Engineer: The target is the Ssb-like OB fold domain-containing protein, a single-stranded DNA binding protein: MKISELKPQNSFDELVVKIVEKNEPREIVRRFGGSARVCDLVGKDDDGDTVQITLWNDEIDQVQVDETVKITNGWVKEWNNQLQVSTGRNGKIEKMK

The starting design is an 89-residue minibinder: GYVINLFLKIFERILNTDDVDEVVKLFNELFDIANKYGEIPPDERIEKQMVKVYKKFGEKYKKVDDKLVGFFPFLYPGDDFDEFLKKYQ

The two are predicted to dock like this:
Amino acid sequence: MKISELKPQNSFDELVVKIVEKNEPREIVRRFGGSARVCDLVGKDDDGDTVQITLWNDEIDQVQVDETVKITNGWVKEWNNQLQVSTGRNGKIEKMK
Amino acid sequence: GYVINLFLKIFERILNTDDVDEVVKLFNELFDIANKYGEIPPDERIEKQMVKVYKKFGEKYKKVDDKLVGFFPFLYPGDDFDEFLKKYQ
Repeated sequence: MKISELKPQNSFDELVVKIVEKNEPREIVRRFGGSARVCDLVGKDDDGDTVQITLWNDEIDQVQVDETVKITNGWVKEWNNQLQVSTGRNGKIEKMK
Repeated sequence: GYVINLFLKIFERILNTDDVDEVVKLFNELFDIANKYGEIPPDERIEKQMVKVYKKFGEKYKKVDDKLVGFFPFLYPGDDFDEFLKKYQ
């Protein structure tokens, strides 16, 4: 599936992108206890489209700039007219190379 | 507050229908409200309604479960939906 096919506020089965930007991770306080790490990234597909990616906790440490990754069982969030993708229920992010 | 009451009314409409396609449409209204009003404080009444929707629809229908999981972070960023469900059984 391609970035142009993503639908806001919907799930997707699989997306393959190259990581072109990885911002500094930050920590937030969770409502139900403890903290979580969150990191904002940008991915680019073969069509040249880009998308914001949000990774949480250990997901952050699995990917670096210039790596091609696959997101399985993802979610598309729209906020302020911008799409963001993340893993959903039973989702994962994996390096392709 | 006003936004919390909007959510509660929409959750009641969800719980009062058996039409899964209508449930999906009503979740789209929840997302629209969340986007319009930004950061929304957590509310135990909404938590209870989300559990009821999960039990009525989410256990059977992946497309409703997906909407629940997608909506949850608007109120509880960084928290895990499965951990939340355990607190309510």

Where do they meet?

Analyst: On target strands carrying Q9, S11, R30, W56, W75, K77 and W79, and loops carrying R31, F32 and R89. All structures and outcomes here are model predictions, not laboratory measurements.

Engineer: Which is predicted to bind more tightly, the D65E variant or the starting design?

Analyst: The variant, which becomes the current lead. In helix 4, E65 keeps the salt bridge to target R89 but loses the packing against it. Binder Y54 now packs and hydrogen-bonds there, which may contribute.

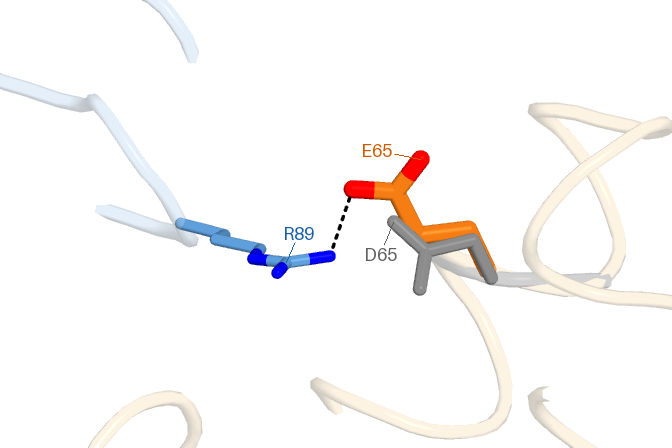
D65E beside target R89, with the old side chain gray, the new one orange and target residues blue. These views use one predicted model apiece and draw its polar contacts as dashes; the text counts only contacts that most of the models share.

Engineer: Is G70A a predicted improvement on the current lead?

Analyst: No, a large step backward. G70 in helix 4 only grazes target W75, and alanine leaves the model unable to place the binder reliably. There may be no room for even a methyl group.

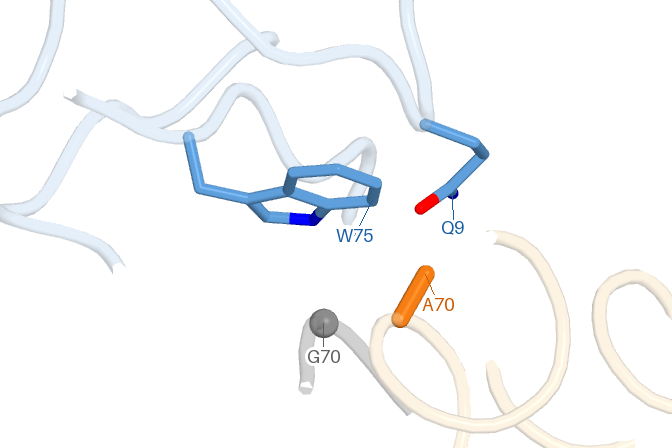
G70A with target Q9 and W75.

Engineer: Does P77Q make the binder less effective?

Analyst: Yes, in the prediction. The loop proline skims target I28, R30 and W56. Glutamine packs against I28 and W56, but backbone hydrogen bonds from binder I40 and L75 to target R31 disappear. Proline's rigidity may help shape this loop.

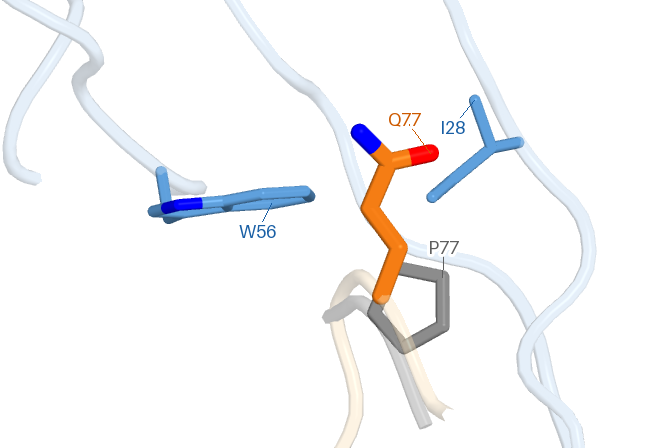
P77Q with target I28 and W56.

Engineer: Does the V69T variant bind more tightly?

Analyst: It is predicted to, and becomes the current lead. Both side chains pack against target R89 from helix 4. A hydroxyl may suit that charged neighbour, though no new contact explains the gain.

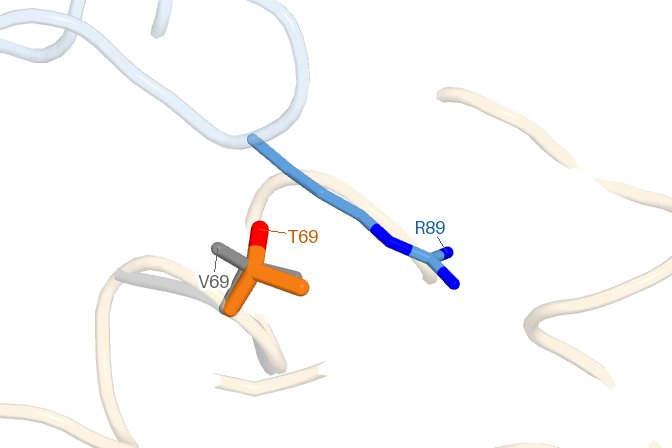
V69T with target R89.

Engineer: Does E83K favour or disfavour binding?

Analyst: It strongly disfavours predicted binding. E83 in helix 5 forms a salt bridge with target R30, whereas lysine finds no lasting partner. Binder D79 also loses its bridge to R30. A positive charge probably sits poorly near this arginine.

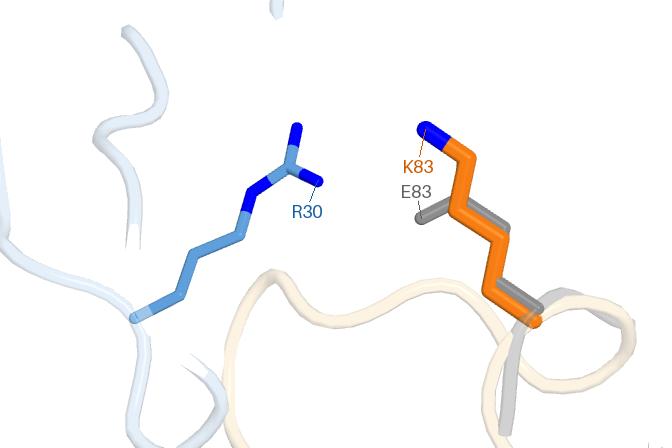
E83K with target R30.

Engineer: What is the net effect of P73H?

Analyst: A predicted gain, so it joins the current lead. Neither residue holds a target contact from helix 4. Elsewhere, binder E47 gains a salt bridge to target R31 and binder P77 packs on target W56, while backbone bonds to R31 are lost. Removing proline may let the helix settle differently.

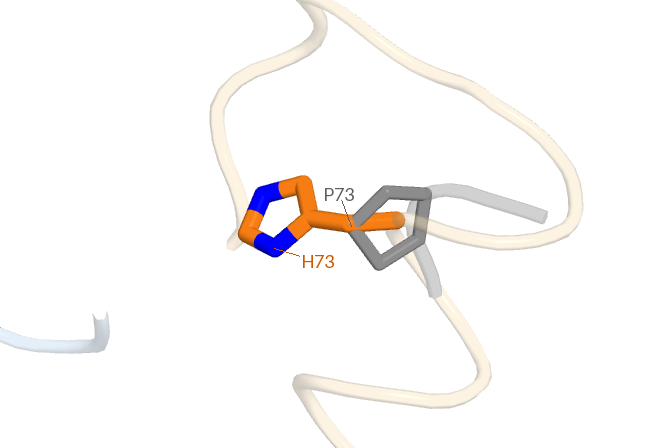
P73H, with no target residue close enough to draw.

Engineer: Which binds more tightly, F81Q or the current lead?

Analyst: The current lead, by a wide predicted margin. F81 in helix 5 packs against target R89. Glutamine still packs and adds a hydrogen bond, but binder E83 loses its bridge to target R30. An aromatic face may serve arginine better than an amide does.

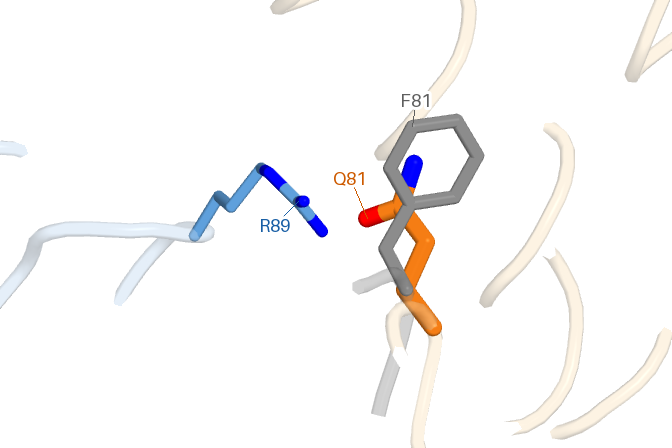
F81Q with target R89.

Engineer: Would L6E be an improvement?

Analyst: No, the predictions are roughly equal, so leucine stays. Neither side chain engages the target from helix 1, and new packing between binder Y54 and target R89 brings no evident benefit.

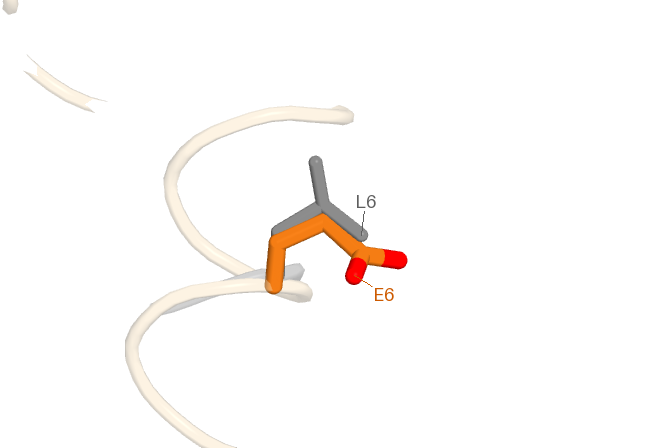
L6E, with no target residue close enough to draw.

Engineer: Does E47W make the binder less effective?

Analyst: No, it is predicted to be more effective, and enters the current lead. This helix 3 position gives up its salt bridge to target R31 but still packs on target F32, where binder Y88 replaces K87 as a packing partner. A more aromatic surround for F32 plausibly outweighs the lost charge pair.

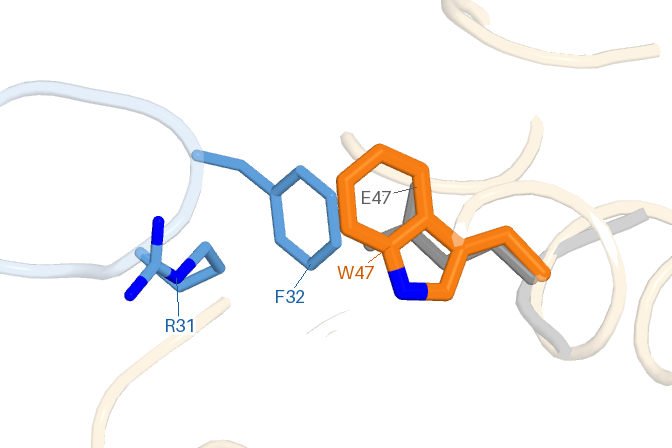
E47W with target R31 and F32.

Engineer: Does F84L bind more tightly?

Analyst: No, computed binding is weaker. Leucine still meets target F32 from helix 5, but binder Y88 loses that contact. The larger, flat ring may organize this cluster better.

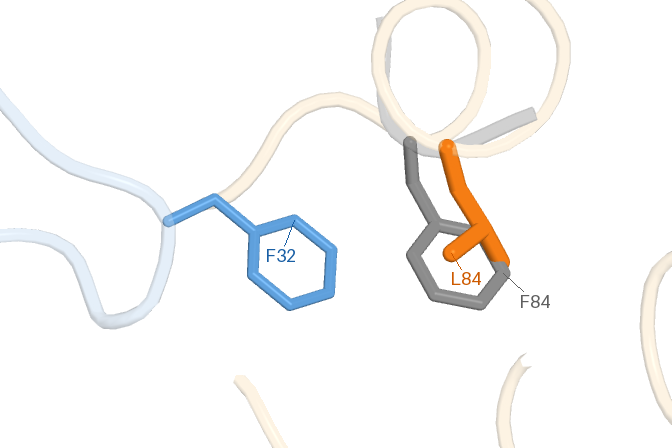
F84L with target F32.

Engineer: Does F81H favour or disfavour binding?

Analyst: The model strongly disfavours it. Histidine hardly reaches target R89, where phenylalanine packs. Taken with glutamine, this suggests the position needs a nonpolar ring.

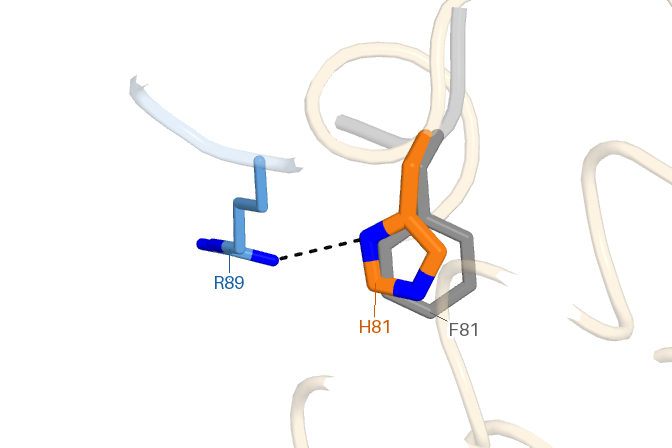
F81H with target R89.

Engineer: What is the net effect of F74V?

Analyst: A large predicted loss. F74 in helix 4 rests against target K77 and W79, while valine only brushes K77. It is probably too short to cover the lysine chain and tryptophan ring.

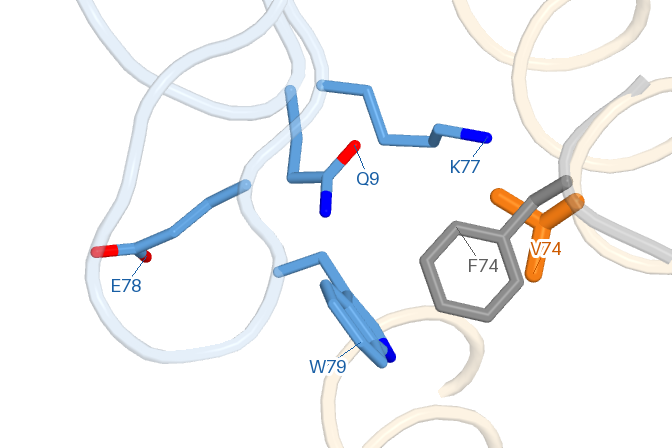
F74V with target Q9, K77, E78 and W79.

Engineer: Which binds more tightly, the reversion E65D or the current lead?

Analyst: Neither; they look equivalent in the model, and E65 stays. Both acids now pack and form a salt bridge with target R89. Glutamate's earlier advantage seems to depend on the surrounding sequence.

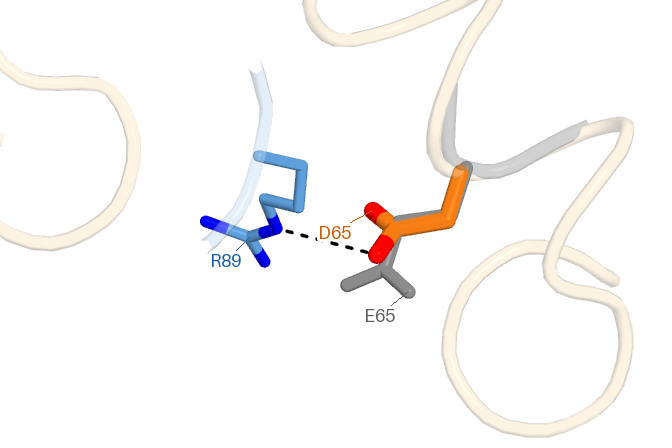
E65D with target R89.

Engineer: Is T69G an improvement?

Analyst: No, a predicted step backward. Glycine loses threonine's packing against target R89 and may also loosen helix 4. Valine and threonine both supply bulk that seems useful here.

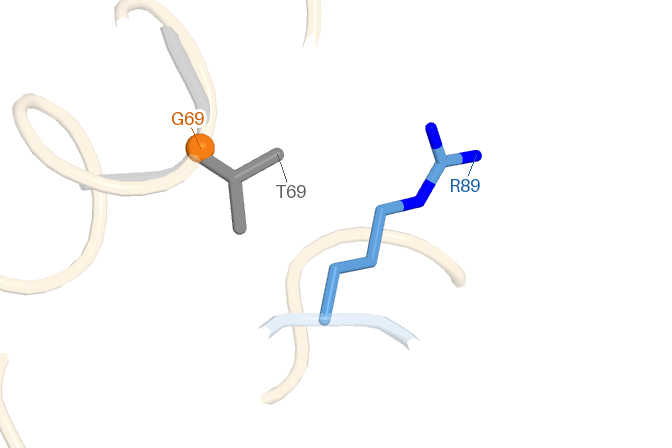
T69G with target R89.

Engineer: Does D79Y make the binder less effective?

Analyst: Yes, far less effective in the model. The loop aspartate packs against target R30, R31 and F32 and hydrogen-bonds to the backbone of R31 and F32. Tyrosine loses R31, and binder W47 and F72 come away from F32. Its bulk probably disrupts a close fit.

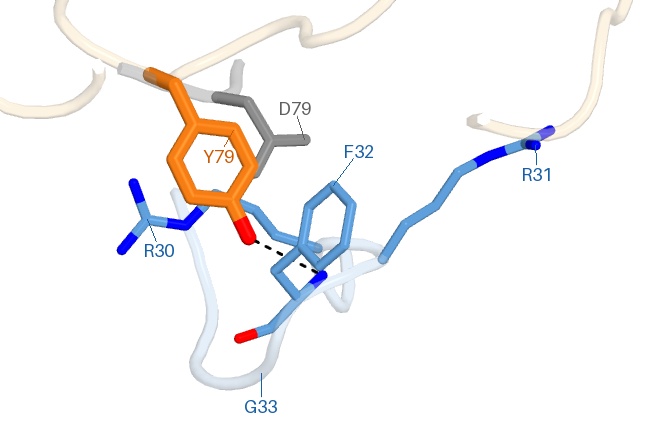
D79Y with target R30, R31, F32 and G33.

Engineer: Does Y76D bind more tightly?

Analyst: No, predicted binding is weaker. The loop tyrosine lies against target R31 and F32, which aspartate scarcely reaches, and binder E83 loses its bridge to target R30. Even beside an arginine, ring surface seems more useful here than negative charge.

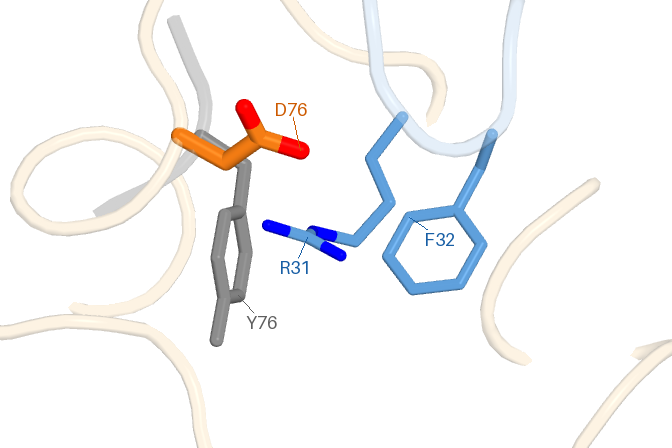
Y76D with target R31 and F32.

Engineer: Does F72K favour or disfavour binding?

Analyst: It heavily disfavours predicted binding. F72 in helix 4 packs on target F32, and with lysine no dependable arrangement emerges. A charge probably fits badly in this aromatic cluster.

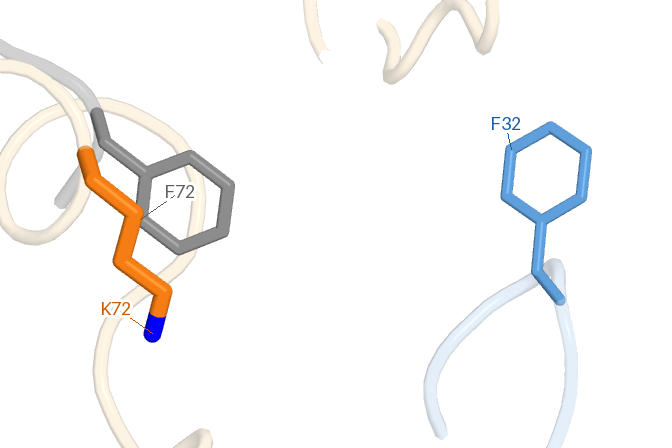
F72K with target F32.

Engineer: What is the net effect of F31N?

Analyst: A large predicted loss. Binder F31 in helix 2 packs against target Q9 and W75, and asparagine leaves the binder's placement uncertain. A small polar group likely cannot replace the ring against tryptophan.

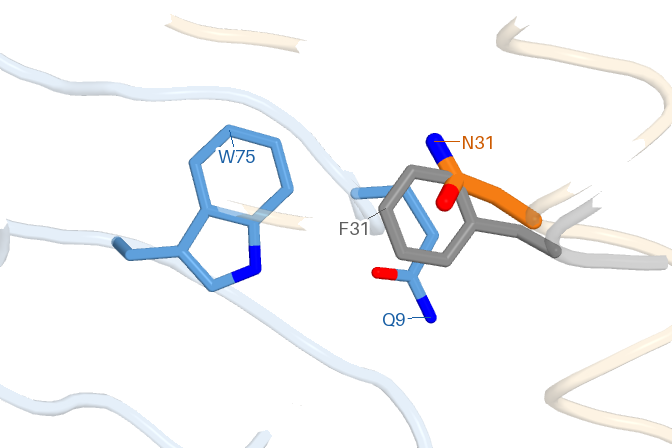
F31N with target Q9 and W75.

Engineer: Which design is best overall?

Analyst: The current lead, E47W/D65E/V69T/P73H, is predicted to bind far better than the start, with a confidently modelled interface: GYVINLFLKIFERILNTDDVDEVVKLFNELFDIANKYGEIPPDERIWKQMVKVYKKFGEKYKKVEDKLTGFFHFLYPGDDFDEFLKKYQ

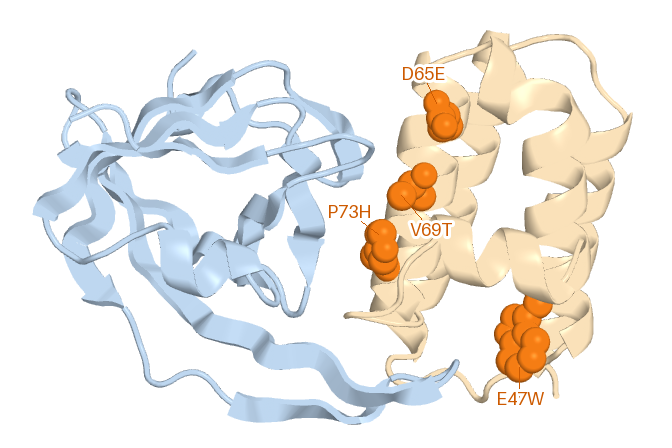
The final complex, with the target pale blue, the binder pale orange and side chains that differ from the start as orange spheres.

Engineer: What does this target want from a binder?

Analyst: The predictions favour surrounding target F32 with aromatics: binder W47, F72, Y76, F84 and Y88. They also favour binder F31 against target Q9 and W75, and binder F74 against target K77 and W79.

The target's arginines call for acids as well as packing. R89 takes either acid at binder position 65, alongside D82, the nonpolar ring of F81 and the compact T69. R30 pairs with binder E83, while the small D79 bonds to the neighbouring target backbone. Within the binder, the predictions prefer glycine at 70, proline at 77 and histidine over proline at 73.

They argue against shrinking the interface rings or making them polar, adding bulk at 70 or 79, removing the side chain at 69, and placing lysine at 72 or 83.